# A nanobody against a winged helix-turn-helix regulator

Our target is a winged helix-turn-helix transcriptional regulator from Bacillota: MSGDEAGVNNGDDIRDDSDTDIEANSKKILNAISAEPKATQKRLAEATGLSTRTISREIKNLRDSGIICRIGSDRSGFWKINNCKG

Our starting nanobody, numbered sequentially like the target, is: QVQLQESGGGLVQPGGSLRLSCAASGRTSPYYRMGWFRQAPGKGREFVASISPSRGTTDYTDSVKGRFTISRDNAKNTMYLQMNNLKPEDTATYYCARGILGFFGDNLRYINHWGQGTQVTVSS

The predicted pose of the binder on its target:
Amino acid sequence: MSGDEAGVNNGDDIRDDSDTDIEANSKKILNAISAEPKATQKRLAEATGLSTRTISREIKNLRDSGIICRIGSDRSGFWKINNCKG
Amino acid sequence: QVQLQESGGGLVQPGGSLRLSCAASGRTSPYYRMGWFRQAPGKGREFVASISPSRGTTDYTDSVKGRFTISRDNAKNTMYLQMNNLKPEDTATYYCARGILGFFGDNLRYINHWGQGTQVTVSS
């Protein structure tokens, strides 16, 4: 239970703008997806300027939240924003 | 599945006040922002106010700044809109909404859940 982020800047005391970081990243990623729905995560990192680690984390969270989904295969599919029916 | 239930609407005289509530149930996520939209007859839904999930950062459309205050009670998973100095132009159906942090209010495509709405009527 405890100890999951015991380090400095773990988001519970000095990250005064944590929602702002999430807002900025989501905006960049969703804009890039809108422009290039077939983009891979690597292409999204290039288009947004975000690290591949950040892209992977943000995409997972957006997908788990139901905000985006991948339609079709990983290679030839595309991203859809909202209205994810599977 | 998130469910959003609004309450607190009604009829009020110009200059009056109302407090809207939005009770939310279901899963939460730091990637969602909660807020209010409104729709007057014959018009589209327009952004009113929003509040972020962790820091409580607020945003308001210009026409309500200084008159409306959005707030949140995390223990009750409930969001509030205190509406003061109401004007006839505020007459609308008010919808609680959940959408993507960062795009809330920019484009309705980024809203992934709506409440059923509550009527606010400001009668002169």
């Amino acid at each position: 239970m405890s100890g999951d982020e015991a380090g400095v800047n773990n988001g519970d005391d000095i990250r005064d703008d944590s929602d702002t970081d999430i807002e900025a990243n989501s905006k960049k990623i969703l804009n890039a997806i809108s422009a290039e729905p077939k983009a891979t995560q690597k292409r999204l990192a290039e288009a947004t300027g975000l690290s591949t680690r950040t892209i992977s984390r943000e995409i997972k969270n957006l997908r788990d939240s139901g905000i985006i989904c991948r339609i079709g295969s990983d290679r030839s599919g595309f991203w859809k924003i909202n209205n994810c029916k599977g | 599945q998130v469910q959003l239930q609004e309450s607190g609407g009604g009829l009020v005289q110009p200059g009056g006040s109302l407090r809207l509530s939005c009770a939310a149930s279901g899963r939460t996520s730091p990637y969602y922002r909660m807020g209010w939209f409104r729709q007057a007859p014959g018009k589209g839904r327009e952004f009113v106010a929003s509040i972020s999930p962790s820091r409580g950062t607020t945003d308001y459309t210009d026409s309500v700044k200084g008159r409306f205050t959005i707030s949140r009670d995390n223990a009750k998973n409930t969001m509030y809109l205190q509406m003061n100095n109401l004007k006839p132009e505020d007459t609308a159906t008010y919808y609680c909404a959940r959408g993507i942090l960062g795009f809330f209010g920019d484009n309705l495509r980024y809203i992934n859940h709506w409440g059923q709405g509550t009527q606010v009527t400001v009668s002169s």

Every structure and every effect on binding here is a computational prediction, with nothing measured.

## Step 1: R55→K and L101→F

We begin with two substitutions in the binder. R55, in CDR2, lies against the target's acidic D16, D17 and D19, hydrogen bonding to the first and last. L101, in CDR3, rests on target I22, E23 and D19.

Against the starting design, the predicted advantage goes to the start, which remains the current lead. The variant has no reliable pose. Lysine keeps the charge but may miss arginine's broad, flat tip, though we cannot separate the two changes.

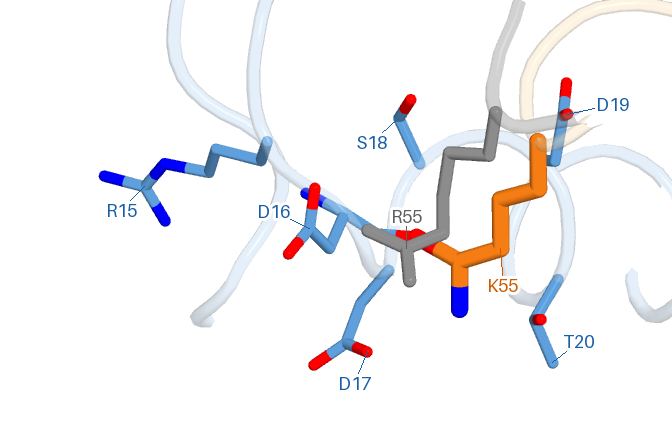
R55→K near target D16, D17 and D19, with the old side chain gray, the new one orange and target residues blue. Throughout, dashed lines are the polar contacts of just the one model drawn; the text goes by what most predictions agree on, which may be fewer bonds.

## Step 2: T57→N

The binder's T57, in CDR2, has no consistent contact with the target. With T57→N in place, predicted binding stays about level, so we keep threonine. Asparagine only grazes target D17, D19 and T20, and binder Y32 stops packing against target S65. Position 57 seems too peripheral for this change to matter.

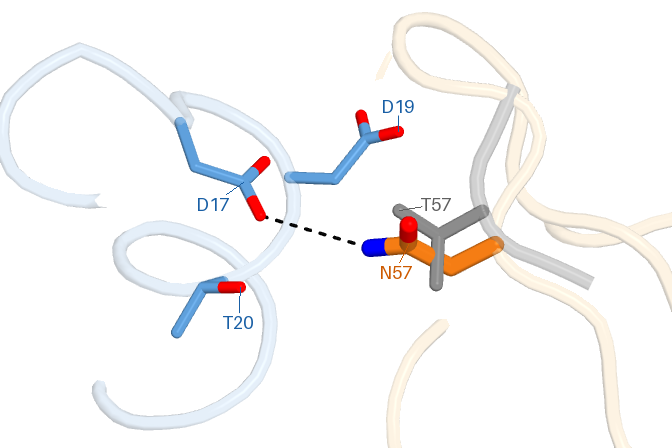
T57→N beside target D17, D19 and T20.

## Step 3: I100→F

In CDR3, I100 sits against the target's hydrophobic L30 and I67. When I100→F is applied, the interaction should weaken, and the lead stands. The model cannot place this variant with confidence. Phenylalanine is hydrophobic too, so its large, rigid ring is the likelier problem.

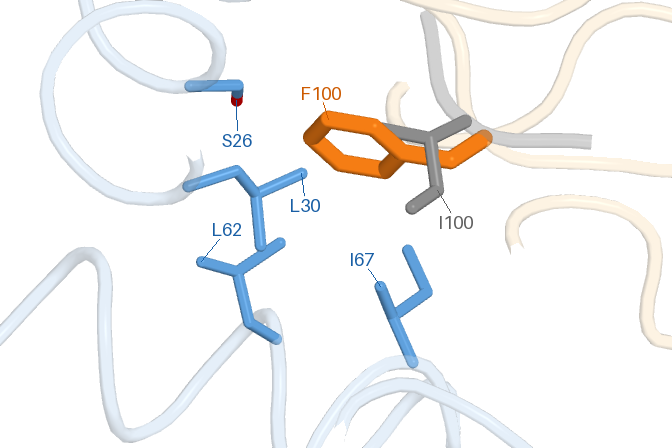
I100→F among target S26, L30, L62 and I67.

## Step 4: P30→G

Over in CDR1, P30 leans on target I22. A note on P30→G: it lowers predicted affinity, so proline stays. No convincing pose emerges. Glycine removes a nonpolar ring and frees the backbone, plausibly costing both the contact and the loop's shape.

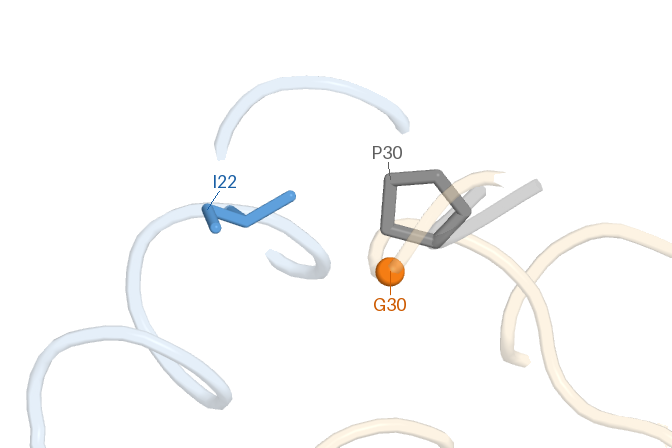
P30→G next to target I22.

## Step 5: G102→A and F103→L

Back in CDR3, G102 makes a backbone hydrogen bond to target K27, while F103 covers target K27, L30 and N31. Set this pair of substitutions against the current lead, and the predicted advantage goes to the variant. We carry both forward.

A102 now nestles against target E23, S26 and K27, without the hydrogen bond, and L103 touches only L30. Elsewhere, binder N112 gains a hydrogen bond to target N82, while I100 lets go of L30 and L101 of D19. Perhaps an added methyl and a slimmer neighbour seat the loop better on this helix, but neither earns the credit alone.

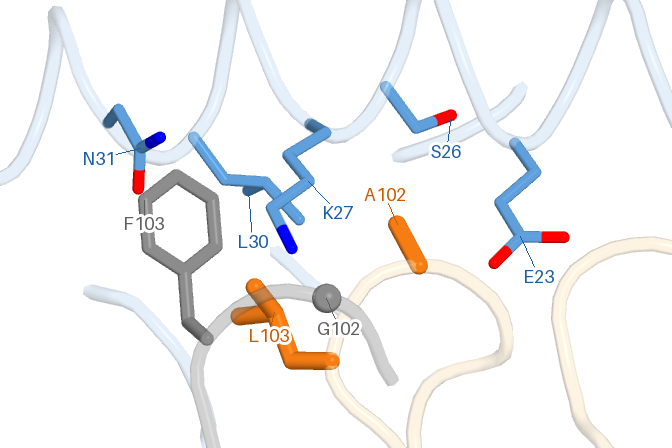
G102→A and F103→L along target E23, S26, K27, L30 and N31.

## Step 6: Y32→F

Y32, in CDR1, packs against target S65 and I67 and hydrogen bonds to the S65 backbone. With Y32→F in place, computed binding is roughly unchanged, and we retain tyrosine. Phenylalanine loses S65 but keeps I67, which suggests that the hydroxyl is dispensable here.

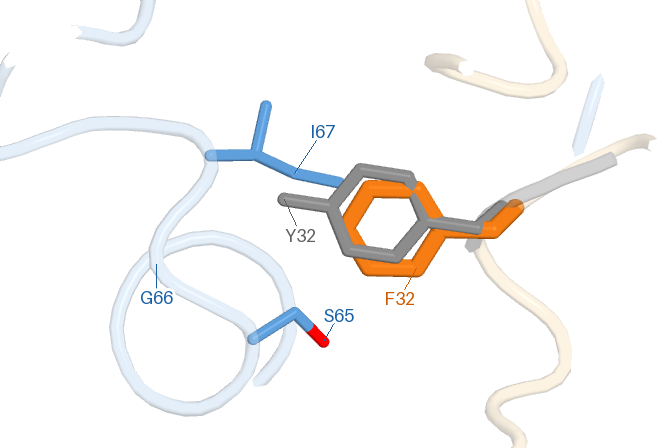
Y32→F beside target S65, G66 and I67.

## Step 7: Y31→A and S54→V

CDR1's Y31 contacts target I22, N61, L62 and I67, and hydrogen bonds to E58 and N61. CDR2's S54 bonds to target D19 through both side chain and backbone.

When both substitutions are applied, binding should weaken sharply, so neither is kept. The variant finds no dependable pose. We have removed a well-connected ring and offered a carboxylate a nonpolar partner, and either could account for the loss.

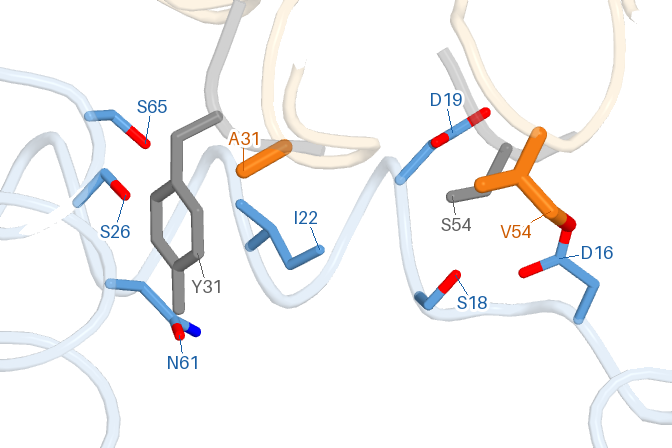
Y31→A and S54→V, with target residues including D19, I22 and N61.

## Step 8: R33→K

The binder's R33, in CDR1, formed a salt bridge with target E23 at the start, but has no persistent contact in the current lead. As for R33→K, it improves predicted affinity and joins the lead. Lysine makes no lasting contact either, so the contacts leave this gain unexplained.

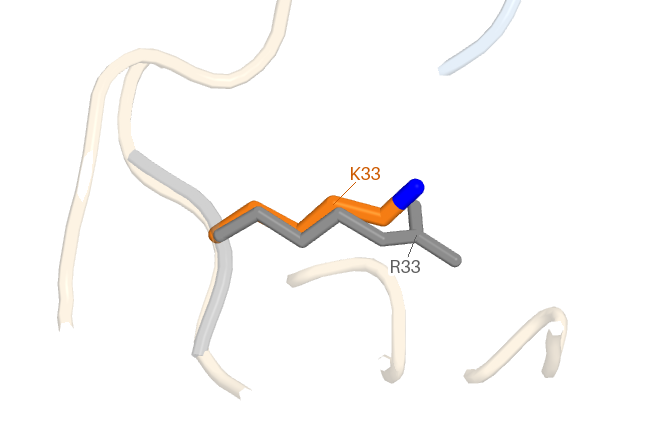
R33→K, with no target residue close enough to be drawn.

## Step 9: P53→V and I100→L

P53, in CDR2, rests against target D19, and CDR3's I100 now touches only target I67. Between this double variant and the current lead, the prediction favors the lead by a wide margin. The variant's placement is uncertain. Valine may relax a turn that proline holds, or leucine's different branching may fit poorly; this pairing cannot tell us which.

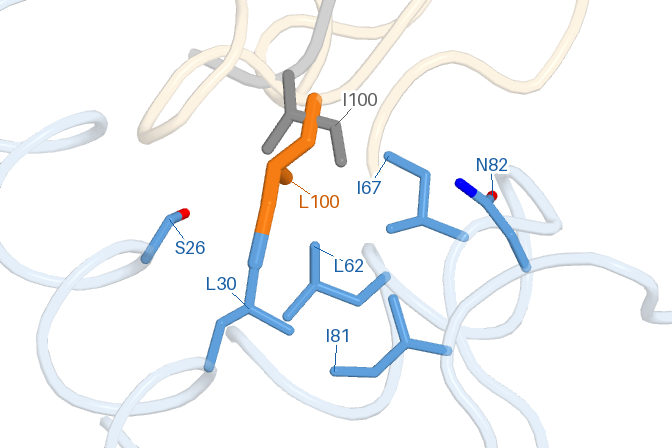
I100→L near target L30, L62, I67 and I81.

## Step 10: S54→T and N112→Q

Binder S54 hydrogen bonds to target D19, and N112, in CDR3, to target N82. With both substitutions in place, predicted binding falls steeply, and we drop them.

Yet the hydrogen bonds survive, Q112 adds packing against N82, and the only contact lost is binder A102's with target E23. That hardly explains so large a fall. Conservative changes can preserve contacts and still score poorly.

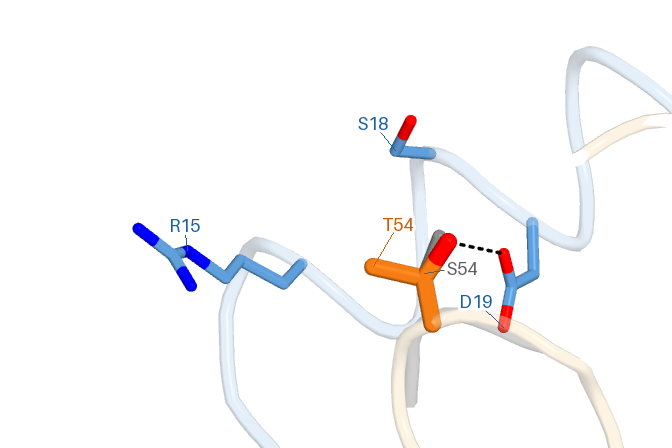
S54→T near target R15, S18 and D19.

## Step 11: Y31→V and Y32→E

Binder Y31 spans the target's I22, E58, N61, L62 and I67, while Y32 holds S65 and I67. When both are replaced, the interaction should become far weaker, and the lead is unchanged. We get no trustworthy pose. Valine lacks tyrosine's reach and hydroxyl, and glutamate would bring a charge to hydrophobic I67, so both are plausible causes.

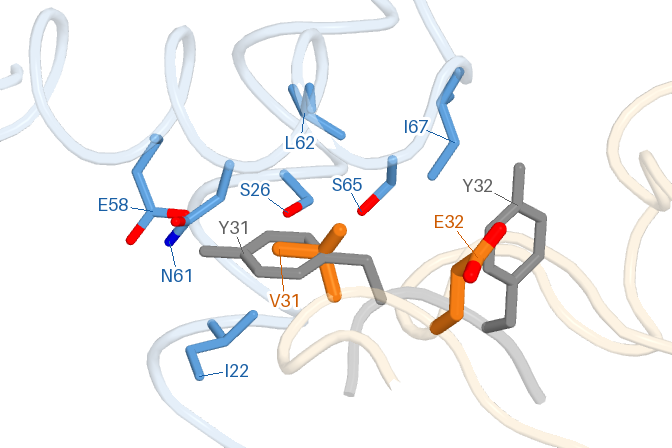
Y31→V and Y32→E facing target I22, E58, N61, L62, S65 and I67.

## Step 12: L101→F

In the current lead, CDR3's L101 touches target I22 and E23. Note that L101→F, on its own, raises predicted affinity, and we carry it forward.

The ring lies against target D19 and E23, giving up I22. Its broad face may cover the nonpolar stems of those acidic side chains well. This casts suspicion on R55→K in step 1, although the neighbouring binder residues have changed since then.

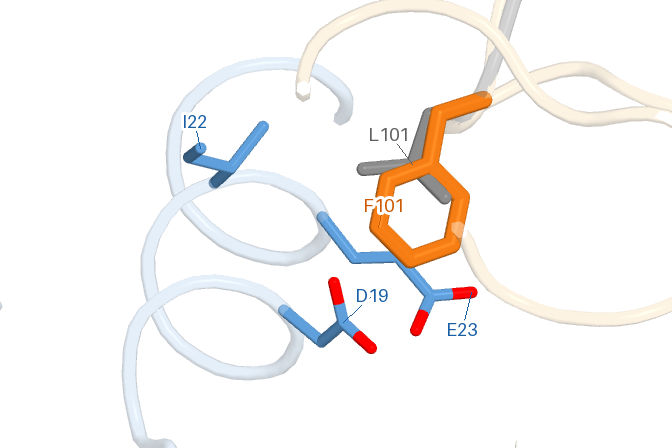
L101→F beside target D19, I22 and E23.

## Step 13: P53→N

We return to binder P53, packed against target D19. Compare P53→N with the current lead, and the lead has a large predicted advantage.

Asparagine makes no stable contact. Binder S54 loses its backbone hydrogen bond to D19, and T57 picks up a bond to D19 instead. Proline probably shapes the turn that aims the S54 backbone at this aspartate.

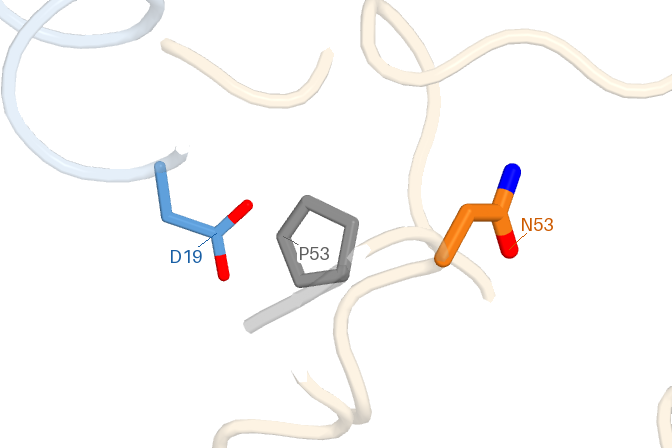
P53→N next to target D19.

## Step 14: P53→V

The same proline, still resting on target D19, now becomes valine alone. With P53→V in place, modelled binding drops heavily, so proline remains.

Again position 53 loses contact, S54 loses its backbone bond, and T57 bonds to D19. A polar and a nonpolar replacement behave alike, pointing to proline's geometry as the requirement. This substitution could also suffice to explain step 9.

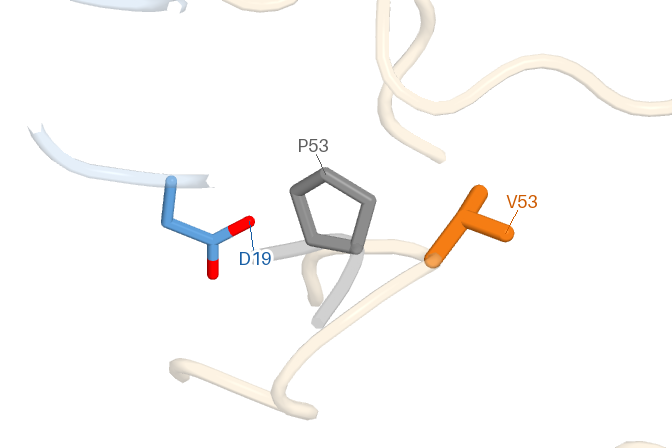
P53→V next to target D19.

## Step 15: Y31→S and Y32→F

Binder Y31 packs against target I22, N61 and L62 and bonds to E58 and N61; Y32 engages S65 and I67. When this pair of substitutions is applied, binding should weaken greatly, and we keep both tyrosines.

No pose is well supported. Since Y32→F was about neutral in an earlier lead, Y31→S is the likelier cause. Serine has a hydroxyl, but no ring to pack or to carry it across the gap.

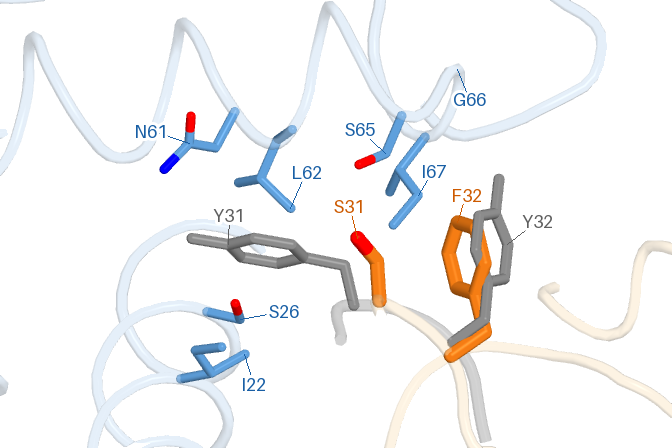
Y31→S and Y32→F laid onto the earlier design's pose, near target I22, N61, L62, S65 and I67.

## Step 16: K33→R and R109→E

Binder K33 has no regular target contact. CDR3's R109 hydrogen bonds to the backbone of target I81 and, through its own backbone, to N82. The note on this pair is that it greatly weakens predicted affinity, so it is set aside.

The model settles on no clear pose. Restoring R33 undoes an earlier gain, but designs with R33 have docked confidently. That suggests a cost from glutamate, which cannot donate a side-chain hydrogen bond to a backbone carbonyl.

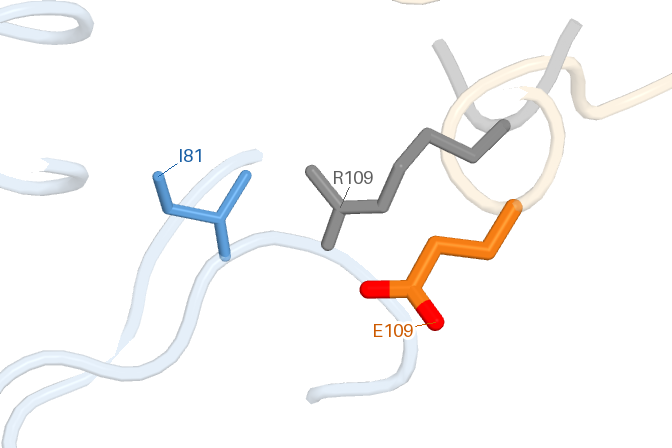
R109→E near target I81.

## Step 17: L103→P

L103, in CDR3, lies against target L30. For L103→P versus the current lead, the prediction strongly favors the lead. The variant cannot be positioned reliably. Proline is shorter and restricts the backbone, so it may both miss L30 and distort the loop.

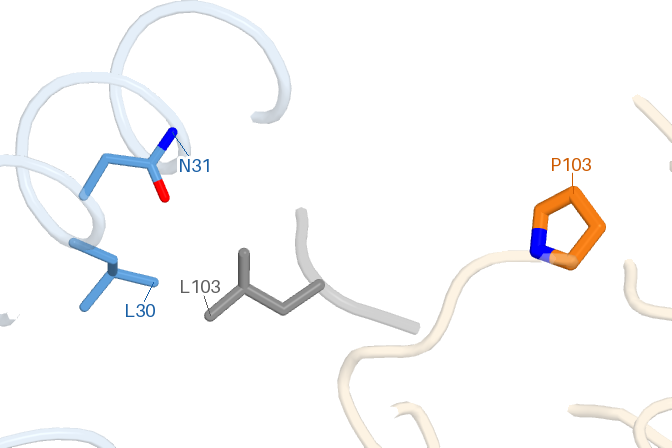
L103→P laid onto the earlier design's pose, beside target L30 and N31.

## Step 18: Y31→L and Y32→N

Binder Y31 still engages target I22, E58, N61 and L62, with Y32 on S65 and I67. With both substitutions in place, expected binding falls a long way, and the lead holds.

There is no credible pose. Leucine offers hydrophobic bulk without Y31's hydrogen bonds, and asparagine is probably a poor partner for I67. Every Y31 replacement has fared badly, though always alongside another change.

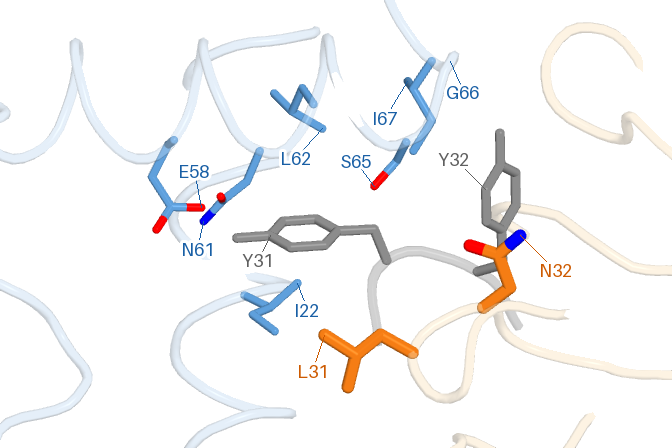
Y31→L and Y32→N laid onto the earlier design's pose, near target I22, E58, N61, L62, S65 and I67.

## What this target wants

Our best design is the lead from step 12, carrying R33→K, L101→F, G102→A and F103→L. It has a confidently modelled interface and is predicted to bind far better than the start.

Its sequence is: QVQLQESGGGLVQPGGSLRLSCAASGRTSPYYKMGWFRQAPGKGREFVASISPSRGTTDYTDSVKGRFTISRDNAKNTMYLQMNNLKPEDTATYYCARGIFALFGDNLRYINHWGQGTQVTVSS

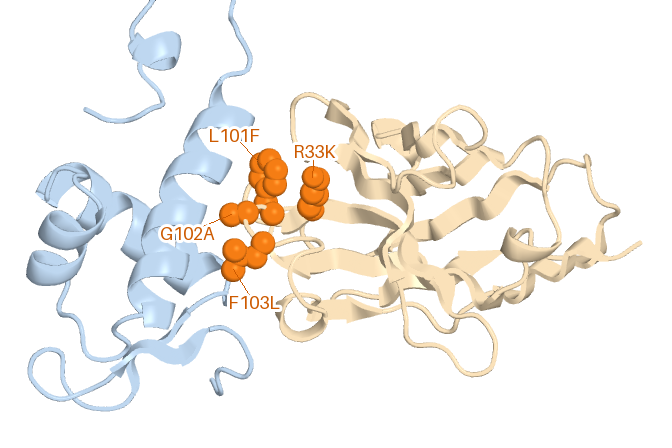
The final complex, with the target pale blue, the binder pale orange and side chains that differ from the start as orange spheres.

In CDR1, the predictions favor P30 against target I22, and Y31 combining packing on I22 and L62 with hydrogen bonds to E58 and N61. At binder position 32, either tested aromatic ring serves against target I67. Lysine is preferred at 33, for reasons we cannot see.

In CDR2, they favor surrounding target D19 with hydrogen bonds from S52, S54 and the R55 backbone, with P53 apparently holding the turn.

In CDR3, they favor fitted nonpolar side chains: I100 on target I67, F101 on D19 and E23, A102 against E23, S26 and K27, and L103 on L30. Polar contacts complete the interface. Binder D106 forms a salt bridge with target K27, R109 and N112 bond to the I81–N82 stretch, and Y110 packs against I81.

The clearest things to avoid, by these predictions, are replacing P53, or putting glycine at 30, phenylalanine at 100 or proline at 103. Changes to Y31, S54, R55, R109 and N112 also look risky, though that evidence comes only from paired substitutions.